Client: Which surface of the target does this minibinder cover?

Consultant: It lies across a sheet of strands and the neighbouring loops on germin-like protein 8-11 from Salvia hispanica, where hydrophobic side chains mix with small polar ones. Every structure and outcome here is predicted, not measured.

Client: The target sequence is: MAGLNRPGPFNPYGVTFSLASVATTPGFNTQGQTSLYAELAPYGIFPPHIHPRASEIIYVIEGSVEVGFVTTFPDYKYYSKVIKRGDVFLFPVGLVHTVRNVDRGKSVTLSSLNSQNPGIVFLPDSLYAAKPPINSSYLARASKLDENTVKDLQTKMWFA

The starting binder is: HLYERNSKIIAEFKTDDYTVRIRAMRARRDGVNLLVTIIDIDYDNDGKIDVIIIIIFDDDGNVEVDIR

Backbone model:
Amino acid sequence: MAGLNRPGPFNPYGVTFSLASVATTPGFNTQGQTSLYAELAPYGIFPPHIHPRASEIIYVIEGSVEVGFVTTFPDYKYYSKVIKRGDVFLFPVGLVHTVRNVDRGKSVTLSSLNSQNPGIVFLPDSLYAAKPPINSSYLARASKLDENTVKDLQTKMWFA
Amino acid sequence: HLYERNSKIIAEFKTDDYTVRIRAMRARRDGVNLLVTIIDIDYDNDGKIDVIIIIIFDDDGNVEVDIR
Repeated sequence: MAGLNRPGPFNPYGVTFSLASVATTPGFNTQGQTSLYAELAPYGIFPPHIHPRASEIIYVIEGSVEVGFVTTFPDYKYYSKVIKRGDVFLFPVGLVHTVRNVDRGKSVTLSSLNSQNPGIVFLPDSLYAAKPPINSSYLARASKLDENTVKDLQTKMWFA
Repeated sequence: HLYERNSKIIAEFKTDDYTVRIRAMRARRDGVNLLVTIIDIDYDNDGKIDVIIIIIFDDDGNVEVDIR
């Protein structure tokens, strides 16, 4: 069944997207897959996030984006690249990854993820928008921030 | 063609400028299960596919990409 439609308006980060997923069903030619169609406004970003249960191939339909990922402890190496229409980039499973529009106009991407349920964890939201809130003194120490700064972050509107 | 016969359309979207169709299938190669995603792009909405992207994931975490 077809599932992708045009996405809605850009959010405050300058991004909008649509997802379509196919559940693996025994006896049918059905694949465990999610497709993600995204549009980024000029200066738009997809905030840093993880897909816990899938890797992701991103393809640029229009424009150009800077893409990258951070490797695990202890190295935390950041690998990034600017890619343009016709290019692809791999986000390995479970790694923090980044996408930002570096084009003067809109950029449009399509991703394929090898799970019907890849999951998504936006990093800032997981720390500062958790319900109930994570103890602000704990986060301040962990983030090397003043506690009042953490309390302020915990009042913000994050990705959603 | 093998991908046409054995794949299922799983998503399609259209804009004023282009159409994207996403197809999927399973396959086996040398005893390894493959998840194959095929992306057809009609960049000018003239009814002809301009780009085909074939993405192959295997059970070992390897990825192959073929752009035609």

Following Ile10→Val/Arg26→Lys/Leu34→Met, how does binding compare with the start?

Consultant: Binder Ile10 touches target Val22, Arg26 touches target Gln31, and Leu34 has no lasting contact. Predicted binding is comparable, so the start remains the current lead. Val10 still reaches Val22, Met34 stays unengaged, and Lys26 meets target Thr24 and hydrogen-bonds to Thr25. These conservative substitutions seem to trade like for like.

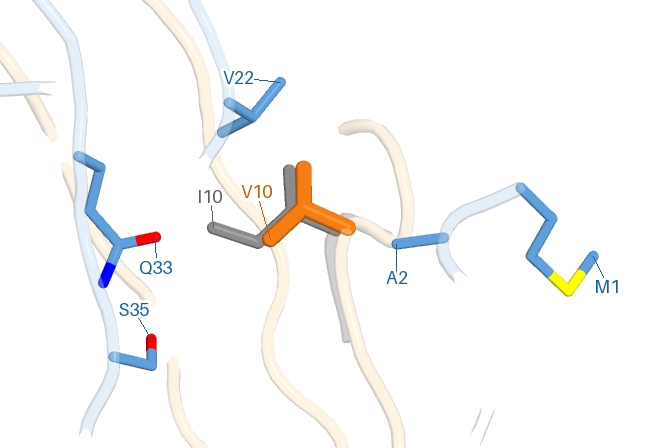
Ile10→Val, with the old side chain gray, the new one orange, and target residues including Val22, Gln33 and Ser35 blue. Throughout, dashed lines are the polar contacts of just the one model drawn; a bond that most other predictions lack is treated as absent in the text.

Client: Would Tyr18→Phe/Phe57→Trp/Asp59→Glu loosen the binder's grip?

Consultant: Binder Tyr18 hydrogen-bonds to target Tyr37 and touches Ile61, Phe57 rests against target Ile57 and Asn114, and Asp59 has no stable partner. No, the predicted grip tightens, and this candidate becomes the current lead.

Binder Trp57 adds target Ser55, Glu56 and a hydrogen bond to Ser112. Binder Phe18 nestles among target Tyr37, Ile61 and Val108, while Glu59 stays free. Tryptophan's larger ring and hydrogen-bond donor plausibly suit this partly polar patch, but no single substitution can take the credit.

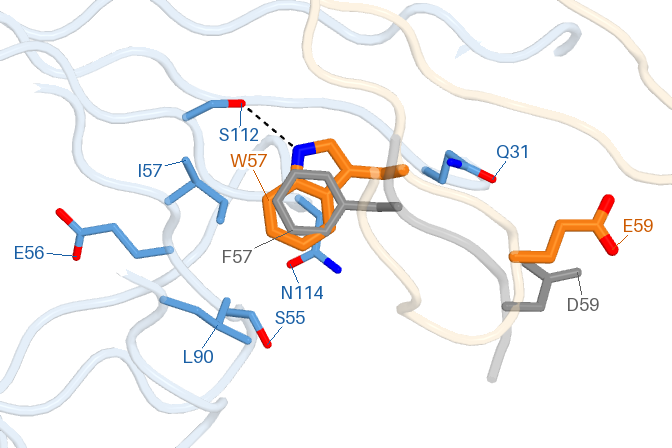
Phe57→Trp and Asp59→Glu, with target residues including Ser55, Ile57, Ser112 and Asn114.

Client: What happens to binding with Arg26→Leu?

Consultant: In the current lead, Arg26 lies along the target loop from Thr24 to Pro26, hydrogen-bonding to the Thr24 backbone. Predicted binding stays put, so arginine remains. Leucine touches target Thr25 and Phe28, while binder Thr37 loses hydrogen bonds to target Gln33 and Ser112. The gains and losses may cancel.

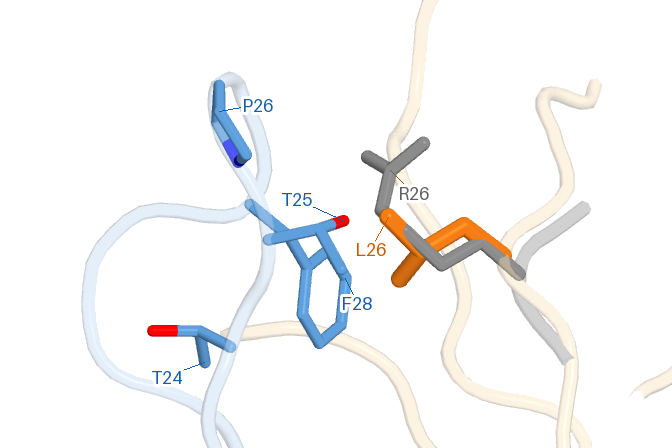
Arg26→Leu, with target Thr24, Thr25, Pro26 and Phe28.

Client: True or false: Glu12→Lys/Ile22→Val/Tyr43→Phe would cost some binding.

Consultant: The binder's Glu12 backbone bonds to target Asn5, and its Ile22 touches target Ser35 and Leu110. Its Tyr43 meets target Ile61 and Arg85, hydrogen-bonding to the Ile61 backbone. False; predicted binding is retained, and the lead stands. Lys12 keeps a backbone bond, Val22 loses Leu110, and Phe43 keeps both neighbours without the hydrogen bond. Binder Phe13 now reaches Leu110, perhaps compensating.

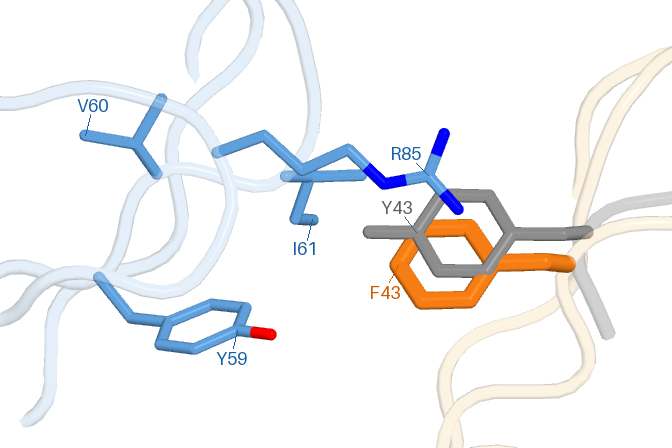
Tyr43→Phe, with target Tyr59, Val60, Ile61 and Arg85.

Client: After Ile53→Met, how does the candidate compare with the current lead?

Consultant: Ile53, on the binder's fourth strand, leans against target Tyr59. The candidate is predicted to bind comparably and is not kept. Methionine meets the same ring, suggesting that either hydrophobic side chain serves.

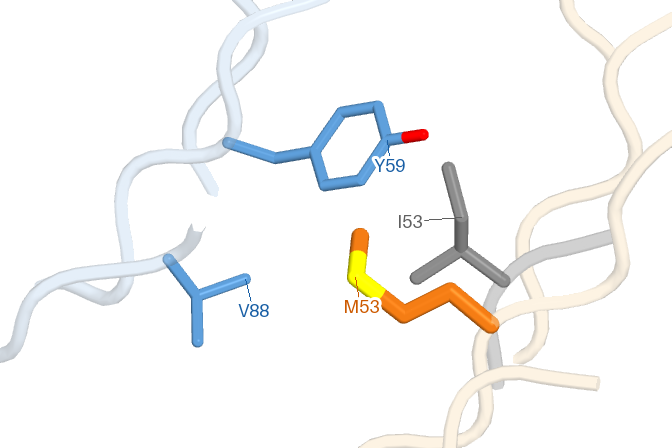
Ile53→Met, with target Tyr59 and Val88.

Client: If Trp57→Glu were made, would the binder lose grip?

Consultant: Binder Trp57 spans target Ser55, Glu56, Ile57 and Asn114 and bonds to Ser112. Yes, the modelled grip loosens, so tryptophan stays. Of those partners, glutamate keeps only Asn114, and binder Thr37 also loses its Ser112 bond. A smaller, charged side chain probably cannot replace a broad ring covering hydrophobic Ile57.

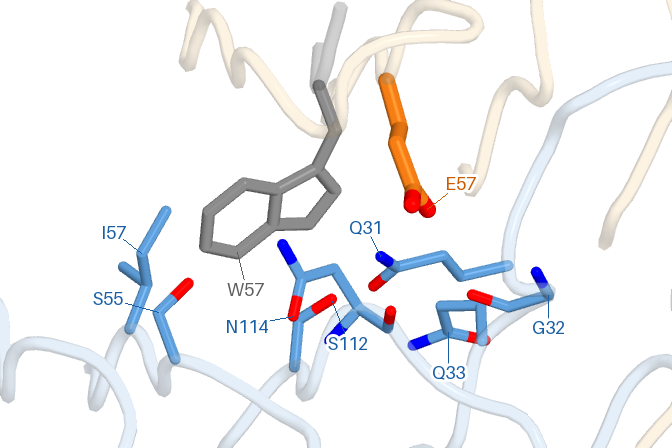
Trp57→Glu, with target residues including Ser55, Ile57, Ser112 and Asn114.

Client: What does Thr15→Phe do to binding?

Consultant: Thr15, in a binder loop, only grazes target Tyr37 and Glu39. Binding is expected to stay level, and the lead is unchanged. Phenylalanine reaches target Arg6 and Tyr37, but binder Phe13, Phe18 and Thr37 lose contact or bonding with target Ser18, Val108 and Ser112, respectively. The added bulk may merely redistribute contact.

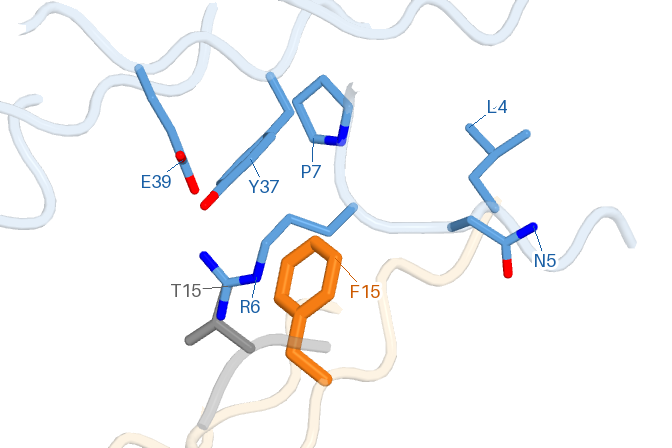
Thr15→Phe, with target residues including Arg6, Tyr37 and Glu39.

Client: True or false: Asp16→Ala/Val20→Ile/Arg26→Glu would sacrifice some binding.

Consultant: Binder Asp16 skims target Arg6, Val20 skims target Ile61 and Leu110, and Arg26 holds the target's Thr24 loop. False; computed binding holds, though nothing is carried forward. Ala16 is unengaged, Ile20 meets target Tyr37 and Ile61, and Glu26 hydrogen-bonds to target Thr25 and touches Phe28. Binder Thr37 loses its bonds to target Gln33 and Ser112, possibly offsetting those gains.

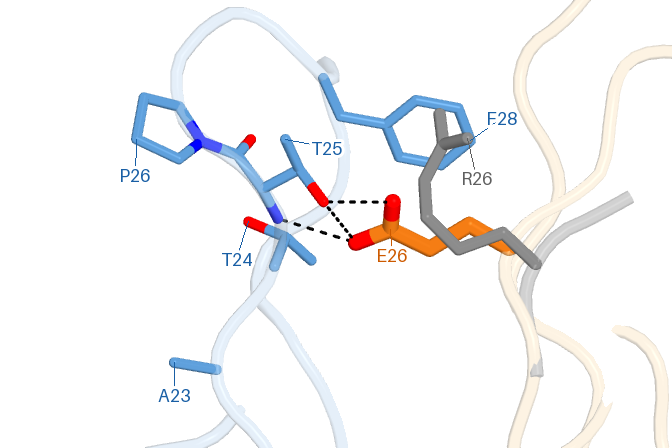
Arg26→Glu, with target residues including Thr24, Thr25 and Phe28.

Client: How does Ala24→Lys compare with the current lead?

Consultant: Ala24, on the binder's second strand, just brushes target Val22, Thr24 and Gln33. Predicted binding is similar, so alanine stays. Lysine hydrogen-bonds to target Ser35 and the backbones of Ala20 and Gln33. The cost of taking its charge out of water may consume what those bonds provide.

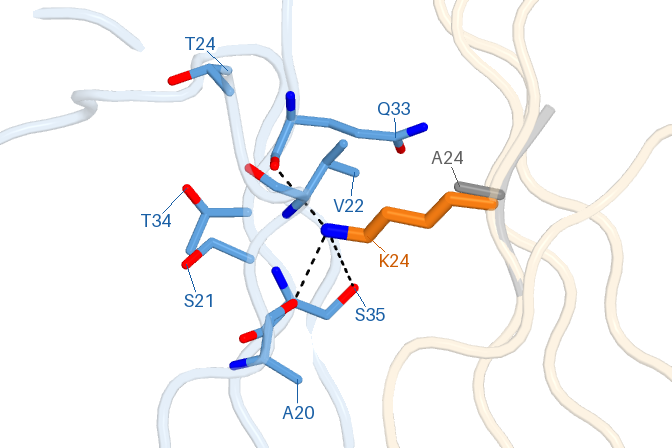
Ala24→Lys, with target residues including Ala20, Gln33 and Ser35.

Client: Would Glu12→Val weaken the grip?

Consultant: Glu12, on the binder's first strand, holds target Asn5 through its backbone. No, the predicted grip stays the same, as does the lead. Valine also pairs backbone to backbone with Asn5, which probably explains why glutamate, lysine and valine all fit.

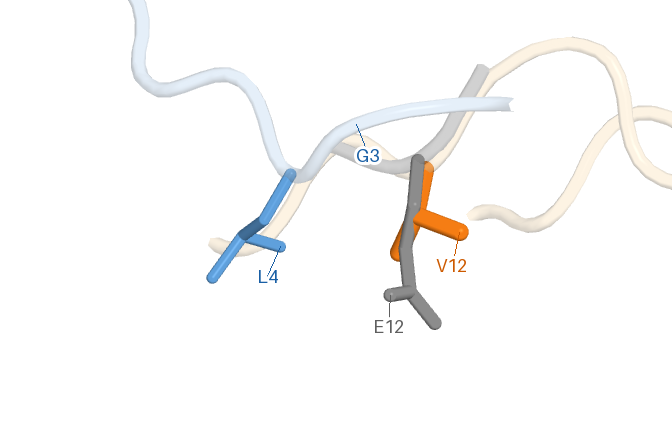
Glu12→Val, with target Gly3 and Leu4.

Client: What happens to binding in the Leu35→Phe candidate?

Consultant: Leu35, on the binder's third strand, touches target Thr24, Gly32 and Gln33. Modelled binding stays put, and leucine remains. The ring keeps Gly32 and Gln33 and swaps Thr24 for target Val22, apparently an even exchange.

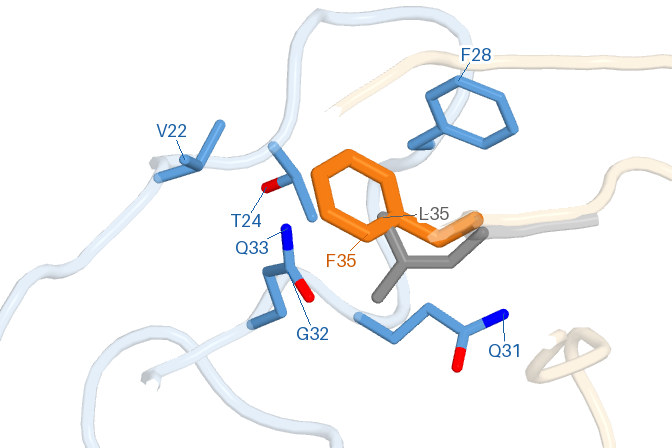
Leu35→Phe, with target residues including Val22, Thr24, Gly32 and Gln33.

Client: True or false: Leu2→Pro would cost binding.

Consultant: Leu2 sits in the binder's opening helix without a regular target partner. False; binding is predicted to be retained, and the lead stands. Proline is equally uninvolved. It can disrupt helices, but probably matters little so near the chain's start.

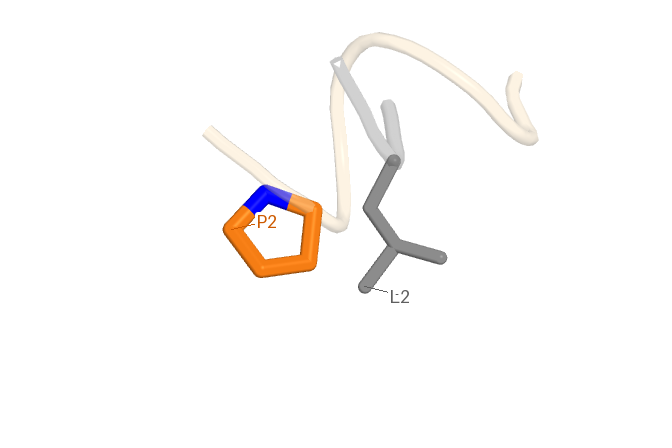
Leu2→Pro, with no target residue near enough to be drawn.

Client: Following Arg26→Gln, how does the binder compare?

Consultant: Binder Arg26 runs along target Thr24, Thr25 and Pro26, bonding to the Thr24 backbone. This candidate is predicted to bind better and becomes the current lead. Glutamine hydrogen-bonds to target Thr25 and touches Phe28. Binder Asn33 also reaches Phe28, while binder Ile10 and Lys14 pick up target Ala20 and Leu4, respectively.

The leucine and glutamate candidates reach Phe28 too, but both lose binder Thr37's hydrogen bonds. Glutamine may engage the loop without that sacrifice, though glutamate's accompanying substitutions blur the comparison.

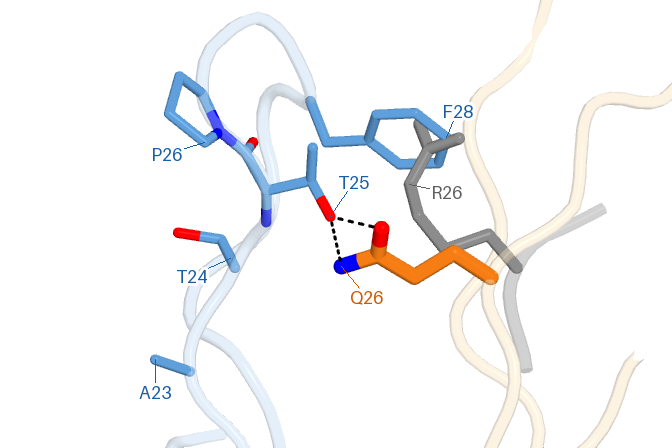
Arg26→Gln, with target residues including Thr24, Thr25 and Phe28.

Client: Would the binder lose grip with Ile39→Phe?

Consultant: Ile39, on the binder's third strand, rests on target Leu110. No, the predicted grip tightens, making this the current lead. Phenylalanine covers target Leu110 and Ser111, and its neighbours rearrange. Binder Phe18 gains contact with target Tyr37, and Val20 shifts from target Ile61 to Leu110, while binder Ile22 loses Leu110 and Ile41 loses Ile61. The broader ring probably fills the space between the sheets better.

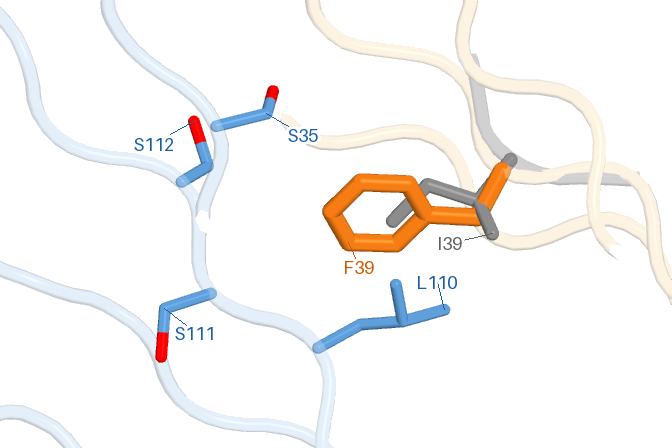
Ile39→Phe, with target Ser35, Leu110, Ser111 and Ser112.

Client: What becomes of binding with Asp17→Lys?

Consultant: Asp17, in a binder loop, sits near target Glu62, another negative charge. Predicted binding stays about level, so aspartate remains. Lysine forms a salt bridge with Glu62, while binder Gln26 loses some contact with target Thr25. Water may screen the charges enough that neither repulsion nor attraction counts for much.

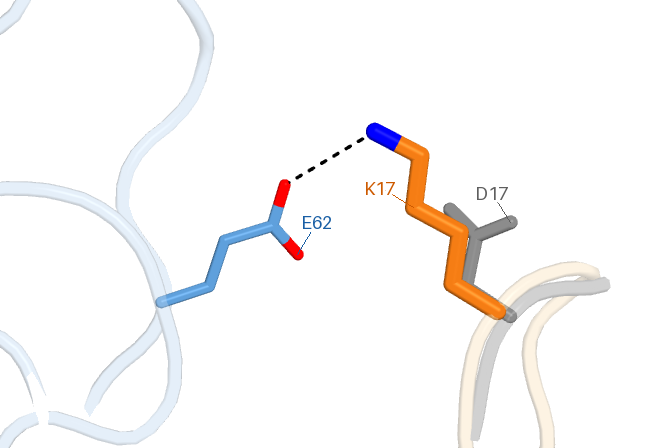
Asp17→Lys, with target Glu62.

Client: True or false: Tyr43→Gln would give up some binding.

Consultant: Binder Tyr43 lies against target Ile61 and Arg85 and bonds to the Ile61 backbone. False; computed binding is preserved, and the lead is unchanged. Glutamine keeps the hydrogen bond and the Arg85 contact, while binder Ile41 gains target Ile61 and Leu110, perhaps making up for the missing ring.

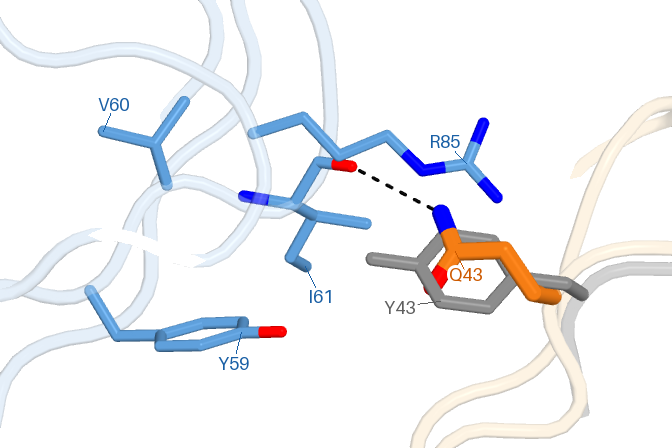
Tyr43→Gln, with target Tyr59, Val60, Ile61 and Arg85.

Client: Which design is best overall?

Consultant: The one carrying Tyr18→Phe/Arg26→Gln/Ile39→Phe/Phe57→Trp/Asp59→Glu. It is predicted to bind far better than the start, with a confidently modelled interface.

Its sequence is: HLYERNSKIIAEFKTDDFTVRIRAMQARRDGVNLLVTIFDIDYDNDGKIDVIIIIIWDEDGNVEVDIR

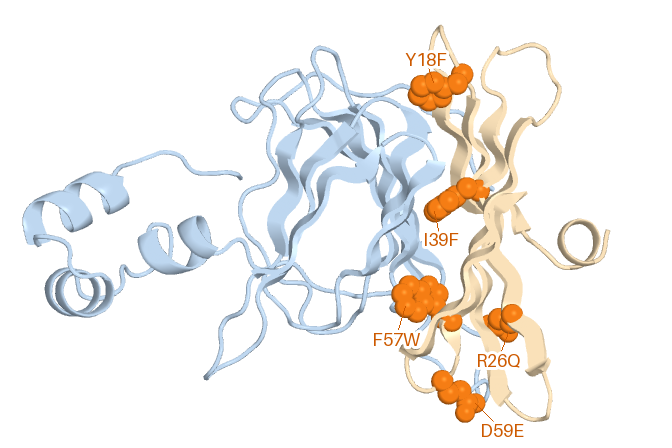
The whole final complex, with the target pale blue, the binder pale orange and side chains that differ from the start as orange spheres.

Client: So what does this target want from a binder?

Consultant: The predictions favor a hydrophobic sheet face with well-placed aromatic rings: phenylalanine at binder position 39 over target Leu110 and Ser111, and tryptophan at 57 against target Ile57, Ser112 and Asn114. Binder Phe18 fits beside target Tyr37 and Ile61, though its own contribution is never isolated. They also favor neutral, polar glutamine at binder position 26, facing target Thr25 and Phe28. Backbone pairing with target Asn5 persists with varied side chains at binder position 12.

They argue against replacing the ring at binder position 57 with glutamate. They show no clear reward for extra bulk at binder positions 15 or 35, or for lysine at 17 or 24, so a new contact alone is no reason to expect tighter binding.